# A nanobody interface with a Clostridiaceae DUF4351 protein

## The starting design and its site

The starting design is a 119-residue nanobody (VHH) modelled against a DUF4351 domain-containing protein from Clostridiaceae. The target sequence may represent one domain of that protein.

Target sequence: MTEVGKMIRDDGVREGMEKGIEKGIEKGIEKGIEKGKAELLVKQLTKKFGNLSEEYENKIMKLSDRVLDIISIDIFELESLDELDKYF

Starting nanobody: EVQLVESGGGVVQPGGSLRLSCAASGSSISLYVMYWYRQAAGIERELIATIAYLGNATYVDSVKGRFTISRDNSENTMYLQMNSLRAEDTGLYYCAANISPFDRDGIYWGQGTLVTVSS

The two are predicted to dock like this:
């Protein structure tokens, strides 16, 4: 392998790694935000109504960022935990 | 911001079946809780089925076991499969959507599709 061929290959690997790291960080931040919102919502619901079932916690973790925001506002309108079924 | 158009209504004999569609445009149905309502002549519009963000469906007793609500976010369409139809199911069927089940501000309505069940 020529020195030029090695340099071209090494640049291609470095660029691929840099793009992969950038995409990984972006996805990690997005998932971290969603997880953080879901965990906060579970804490808020637990404070208001008592412990959630494992089923409800799992369903909350499946909800999108936008739906978690909606519930976080609606929490002031909730009168019982079973009303969460309206979101699932 | 979302526009809803129902289709699939028609005339059918008792015991028959129909499948209603609610095609959405302007926004993704993934952002909404979706509903089917019906209105018989001279009666207030009644909620008959709901489907939420993860697909949980609810029904009023009069249609439970006979009707099935579903959604396909990739087709941006909600459906109502109606089986074992009865004369009392005759009416105008509307799809509806809102962002929150507690938000009274922004229910979006379709124009309705007519279902007639007669012998």
């Amino acid at each position: 392998m020529t020195e030029v061929g090695k340099m071209i290959r090494d640049d291609g690997v470095r660029e691929g790694m840099e793009k992969g790291i950038e995409k990984g960080i972006e996805k990690g931040i997005e998932k971290g935000i969603e997880k953080g919102k879901a965990e906060l919502l579970v804490k808020q619901l637990t404070k208001k109504f008592g412990n959630l079932s494992e089923e409800y916690e799992n369903k909350i973790m499946k909800l999108s960022d936008r739906v978690l925001d909606i519930i976080s506002i609606d929490i002031f309108e909730l009168e019982s935990l079973d009303e969460l079924d309206k979101y699932f | 911001e979302v526009q809803l158009v129902e289709s699939g209504g028609g005339v059918v004999q008792p015991g028959g079946s129909l499948r209603l569609s609610c095609a959405a445009s302007g926004s993704s149905i993934s952002l909404y809780v979706m509903y089917w309502y019906r209105q018989a002549a001279g009666i207030e519009r009644e909620l008959i089925a709901t489907i939420a963000y993860l697909g949980n469906a609810t029904y009023v007793d009069s249609v439970k076991g006979r009707f099935t609500i579903s959604r396909d976010n990739s087709e941006n369409t909600m459906y109502l499969q109606m089986n074992s139809l009865r004369a009392e199911d005759t009416g105008l069927y509307y799809c509806a959507a809102n962002i929150s089940p507690f938000d009274r501000d922004g229910i979006y309505w379709g124009q309705g599709t007519l279902v007639t069940v007669s012998s």

All structures and effects on binding are computed rather than measured, and may be mistaken. Numbering is sequential along each chain and follows no antibody scheme.

The nanobody sits on the largely helical C-terminal part of the target. Its CDR2, from A52 to N56, gathers around the target's last two residues, Y87 and F88, forming backbone hydrogen bonds with both. In CDR3, residues 99 to 102 meet target I70, D74, E77, L78, K86 and Y87. In CDR1, L31 rests against target R66. Each variant alters the best nanobody so far, called the incumbent, and is compared with it.

## CDR2 and the target's C terminus

The first variant substitutes Y to V at position 53. Y53 lies against target V67 and Y87 and shares a backbone hydrogen bond with the latter. This substitution is best thought of as a large downgrade to predicted binding. No reliable pose emerges, so the new contacts are unknown, but a short, branched valine probably cannot cover the surface that the ring does.

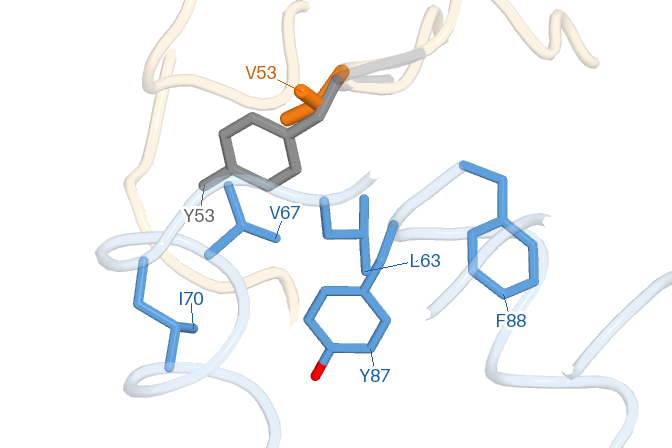
Y to V at position 53 is shown near target V67, I70 and Y87, with the old side chain gray, the new one orange and target residues blue. Only one of the repeated predictions is pictured each time, with dashes for its possible hydrogen bonds; the description keeps to bonds found in a majority of the models.

The next substitution is G to F at position 55, where the glycine backbone hydrogen bonds to that of target F88. Predicted binding after the change is much weaker, and the nanobody cannot be placed with confidence. A bulky ring may crowd the target's terminus or distort the loop.

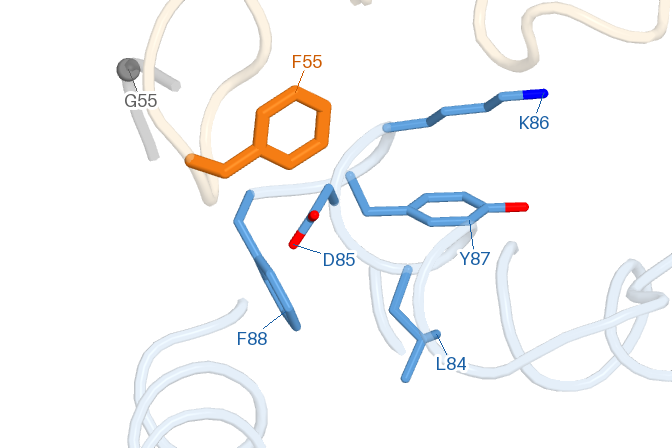
G to F at position 55 is laid onto the incumbent's pose beside target D85, Y87 and F88.

L to K at position 54 replaces a leucine that touches target K59, K62, L63 and F88 and bonds to the F88 backbone. The computed effect is a probable impairment. K54 retains both interactions with F88 and hydrogen bonds to the backbone of target K62, but gives up the other packing. Binder L31 gains a backbone hydrogen bond to target R66, while binder Y53 loses its bond to Y87. Leucine likely suits the nonpolar parts of this patch better than a positive charge placed beside two lysines.

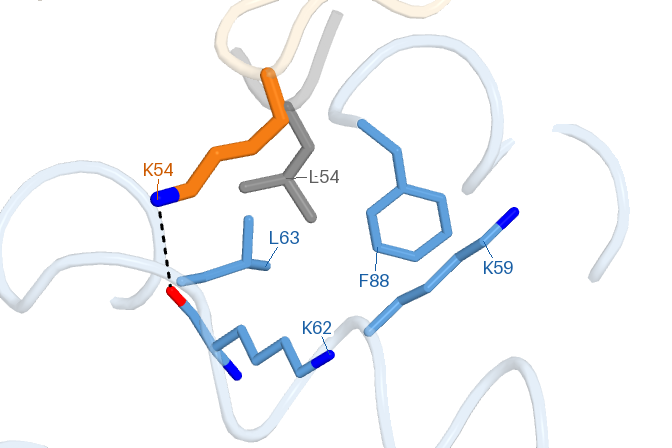
L to K at position 54 is shown among target K59, K62, L63 and F88.

## CDR3 along target I70 and D74

I to W at position 99 changes the residue resting on target I70. The modelled interface is likely far worse than that of the incumbent. Without a dependable pose the cause is uncertain, although the indole may be too large for the space.

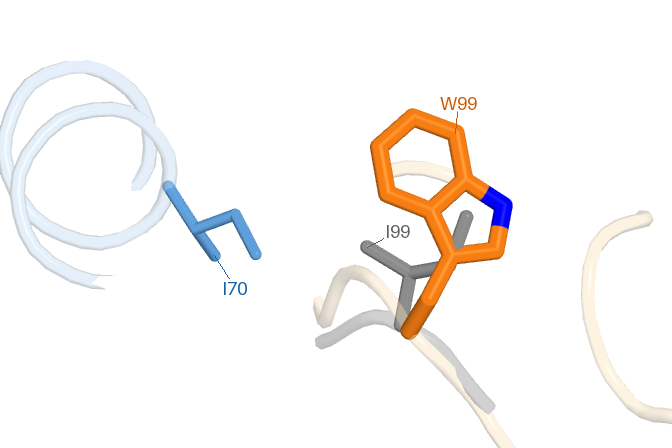
I to W at position 99 is overlaid on the incumbent's pose next to target I70.

Another variant combines I to F at position 99 with F to L at position 102. I99 contacts target I70, and F102 lies across target D74, E77 and L78. Predicted binding with the pair improves, and this variant becomes the incumbent. F99 only grazes I70, and L102 packs against D74 alone. These sparser contacts do not explain the gain, which cannot be assigned to either substitution.

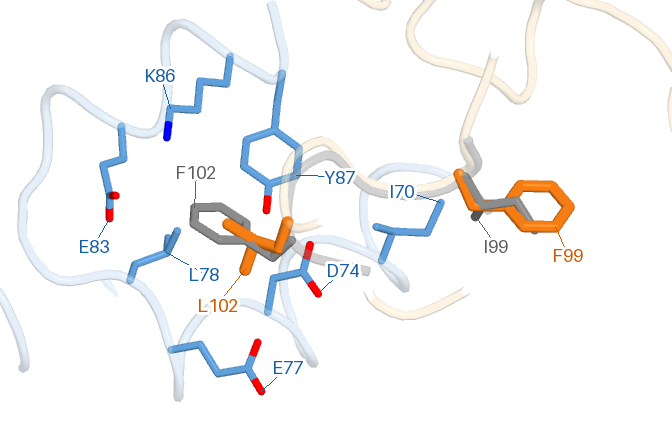
I to F at position 99 and F to L at position 102 are shown with target I70, D74, E77 and L78.

## CDR2 and CDR3 around target D74, Y87 and F88

Y to I at position 53 comes with R to Y at position 104. In the incumbent, Y53 contacts target V67 and Y87, and R104 forms a salt bridge with target D74. The pair amounts to a large downgrade in predicted binding and yields no trustworthy pose. Loss of the ring at 53, the charge at 104, or both could be responsible.

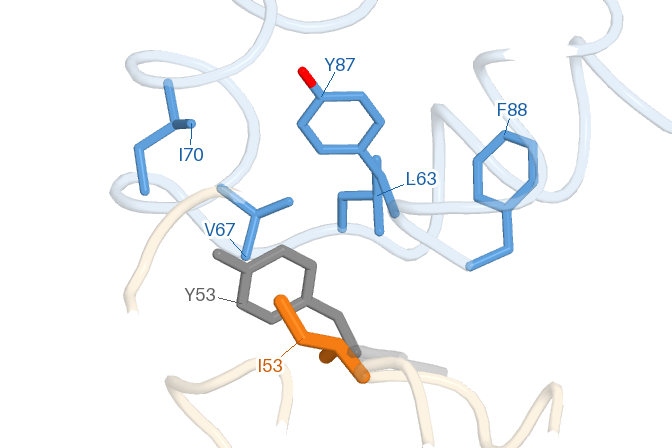
Y to I at position 53 is shown with target V67, I70 and Y87.

G to W at position 55 again replaces the glycine bonded to the backbone of target F88. Binding afterward is expected to be much weaker, and the placement of the nanobody is unresolved. Together with the phenylalanine result, this suggests that the loop has little room here for a large aromatic group.

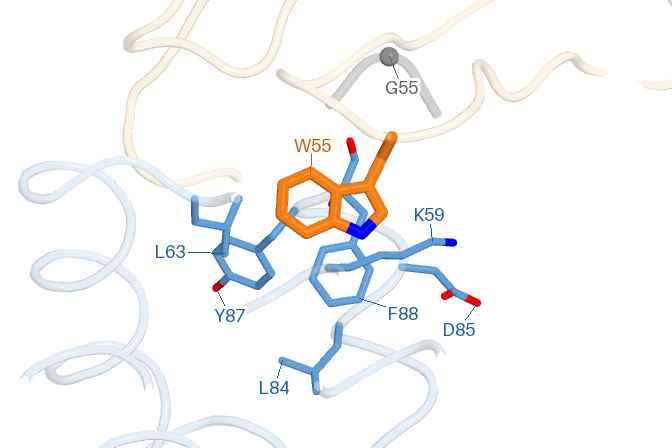
G to W at position 55 is laid onto the incumbent's pose near target K59, D85 and F88.

Y to R at position 53 and R to K at position 104 alter the ring on target V67 and Y87 and the salt bridge partner of target D74. The prediction is a probable, severe impairment. R53 now contacts target I70 and forms a salt bridge with D74, while K104 makes no lasting contact. Binder F99 gains packing against target R66 and I70, but binder L31 leaves R66 and binder L54 leaves target K62 and L63. The new charge pair apparently fails to compensate for these losses, though the two substitutions cannot be separated.

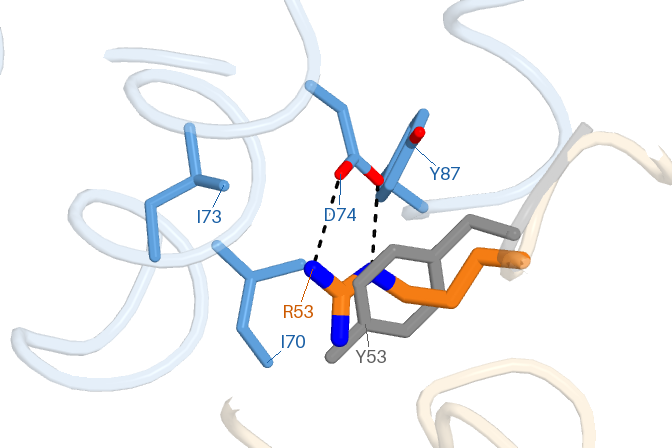
Y to R at position 53 is shown near target I70, D74 and Y87, with the incumbent laid onto the variant's pose.

G to D at position 55 is paired with N to G at position 98. G55 bonds to the backbone of target F88, whereas N98 has no consistent contact with the target. The modelled interface is likely better than that of the incumbent, and both substitutions are carried forward. D55 only brushes F88, G98 still makes no regular contact, and binder L31 gains a backbone hydrogen bond to target R66. Aspartate might complement nearby target lysines, or glycine might let CDR3 relax, but the contacts establish neither explanation.

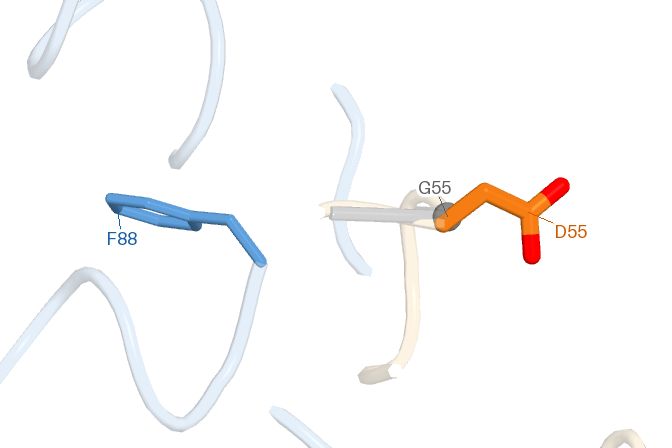
G to D at position 55 is shown beside target F88.

F to L at position 99 removes a ring that, in this incumbent, lies against target R66. Predicted binding worsens sharply. The pose shifts, leaving L99 in marginal contact with target I70. The binder also loses the backbone hydrogen bonds from L31 to target R66 and from Y53 to target F88, as well as the packing of N56 on F88. Given the tryptophan result, phenylalanine may have the size and shape that keep the other loops seated.

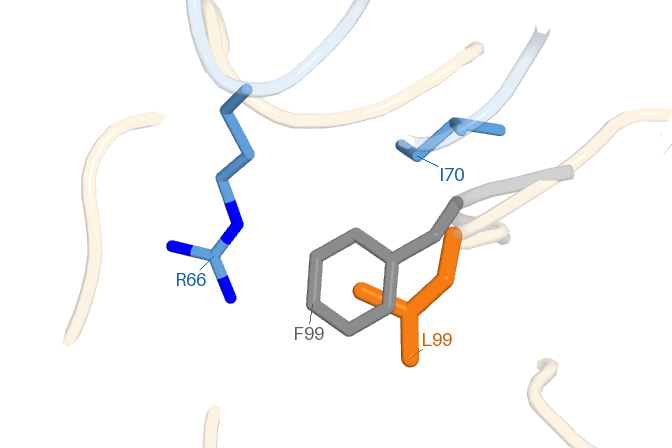
F to L at position 99 is shown with target R66 and I70.

## The CDR2 turn

N to I at position 56 changes a residue that hydrogen bonds to the backbones of target D85 and F88 and also rests against F88. It can be regarded as a major downgrade to predicted binding, with no well-defined pose. Isoleucine lacks the hydrogen-bonding amide, and its branching may also disfavor the turn.

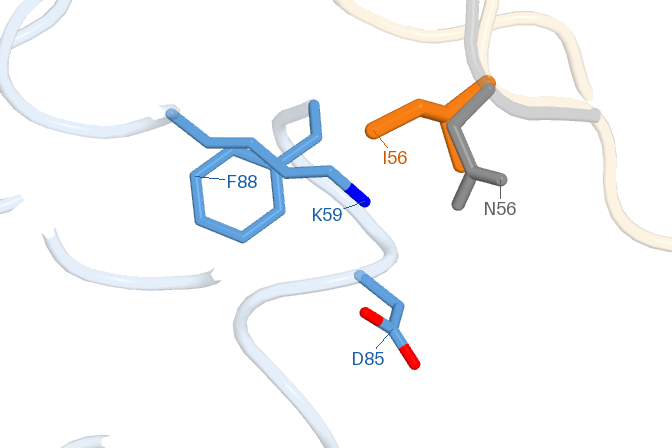
N to I at position 56 is overlaid on the incumbent's pose with target K59, D85 and F88.

D to T at position 55 replaces an aspartate in only faint contact with target F88. Computed binding after this substitution is much weaker, even though T55 restores the backbone hydrogen bond to F88. The contacts do not account for the result. Aspartate may contribute through its charge or through its tolerance of tight turn geometry.

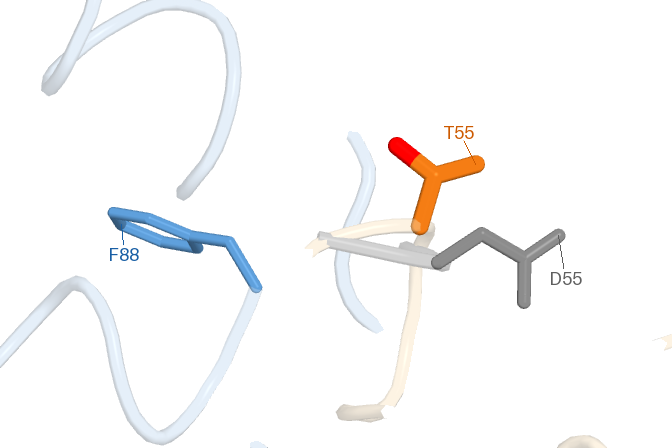
D to T at position 55 is shown next to target F88.

Y to V at position 53 is then combined with L to I at position 54. Between them, the old residues cover target K59, K62, L63, V67, Y87 and F88 and bond to the backbones of the last two. The modelled effect is a probable impairment, and a large one. No credible pose is obtained. Valine alone has a similar effect in the starting design, so this variant says little about isoleucine at 54.

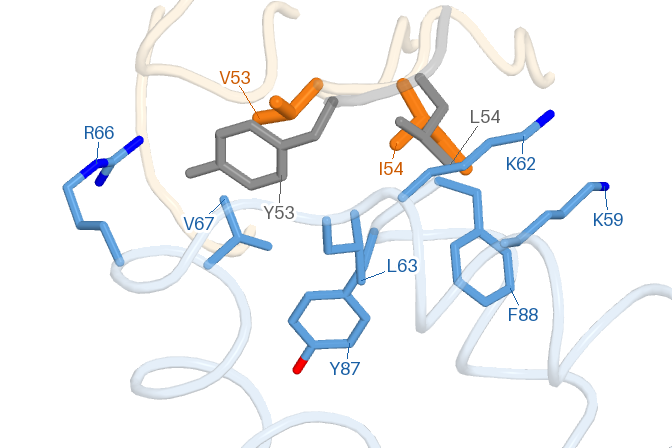
Y to V at position 53 and L to I at position 54 are laid onto the incumbent's pose among target L63, V67, Y87 and F88.

A to G at position 52 accompanies Y to R at position 53. A52 touches target Y87 and F88, while Y53 packs against V67 and Y87 and bonds to the terminal backbone. The predicted interface is likely far worse than the incumbent's. The nanobody adopts a different pose, with G52 lacking stable contact and R53 touching target I70 and pairing with D74. Both arginine variants form this salt bridge, suggesting that it draws position 53 away from Y87.

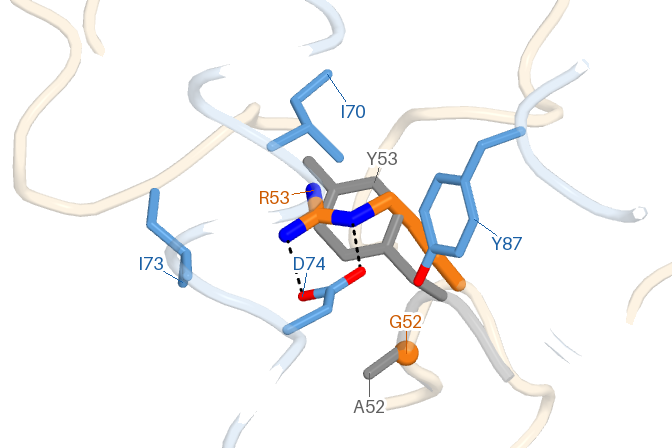
A to G at position 52 and Y to R at position 53 are shown near target I70, D74 and Y87, with the incumbent laid onto the variant's pose.

## CDR1 at target R66 and CDR2 at target F88

L to D at position 31 replaces a leucine that packs against target R66 and forms a backbone hydrogen bond to it. Predicted binding improves, and the substitution is kept. D31 still lies against R66 and now makes a salt bridge with it, so charge complementarity is the likely reason.

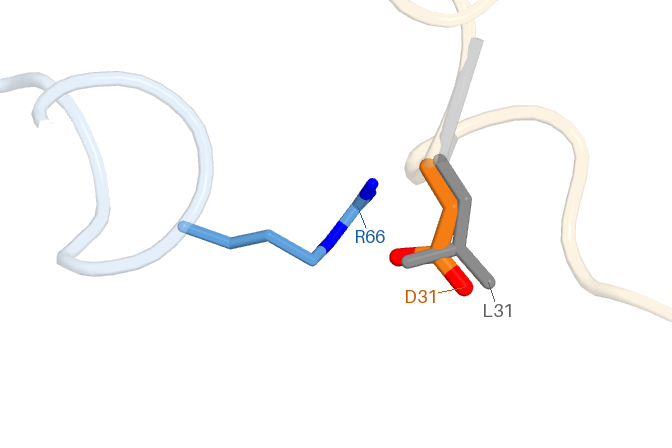
L to D at position 31 is shown beside target R66.

A to G at position 52, made alone, removes the methyl group from a residue touching target Y87 and F88. This counts as an upgrade to predicted binding and is retained. G52 forms a backbone hydrogen bond with F88, and binder T50, T58 and L102 gain packing on target K86, D85 and L78, respectively. In exchange, binder D31 and F99 stop packing on target R66, and the D31 salt bridge is lost. Glycine probably lets CDR2 approach the terminus more closely. The earlier decline with G52 and R53 therefore seems attributable to the arginine.

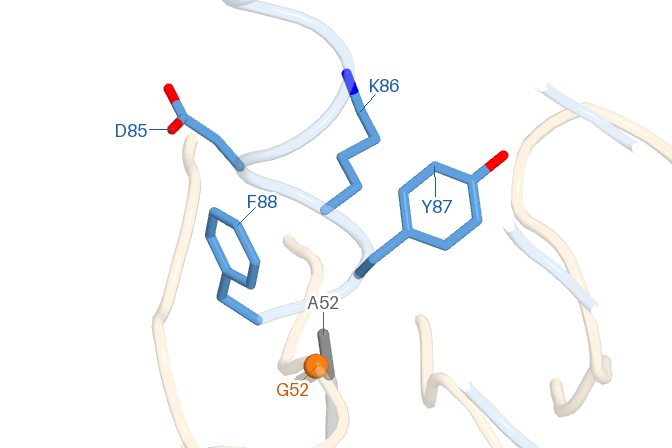
A to G at position 52 is shown with target D85, K86, Y87 and F88.

## The whole interface

This last variant is the best overall, with a confidently modelled interface and predicted binding far better than that of the starting design. It carries L to D at position 31, A to G at 52, G to D at 55, N to G at 98, I to F at 99 and F to L at 102.

Final nanobody: EVQLVESGGGVVQPGGSLRLSCAASGSSISDYVMYWYRQAAGIERELIATIGYLDNATYVDSVKGRFTISRDNSENTMYLQMNSLRAEDTGLYYCAAGFSPLDRDGIYWGQGTLVTVSS

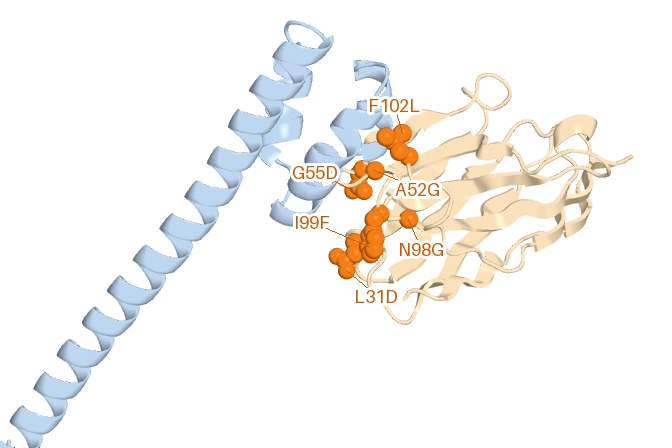
The final complex is shown with the target pale blue, the nanobody pale orange and side chains that differ from the start as orange spheres.

The predictions favor a binder whose CDR2 backbone fits closely around target Y87 and F88. That loop does best with glycine at 52, the tyrosine ring at 53, nonpolar leucine at 54, aspartate at 55 and the asparagine amide at 56, flanked by T50 and T58 on target K86 and D85. In CDR3, S100 hydrogen bonds to target D74, P101 rests on K86 and Y87, and L102 covers D74, E77 and L78, although none is tested alone. Phenylalanine at binder position 99 and an acidic side chain at 31 are also favored, but their contacts with target R66 vary between models.

The predictions disfavor valine, isoleucine or arginine at binder position 53, lysine at 54, large aromatics or threonine at 55, isoleucine at 56, and tryptophan or leucine at 99. They also suggest that a new salt bridge or hydrogen bond is a poor trade if it loosens the fit of CDR2 on the target's C terminus.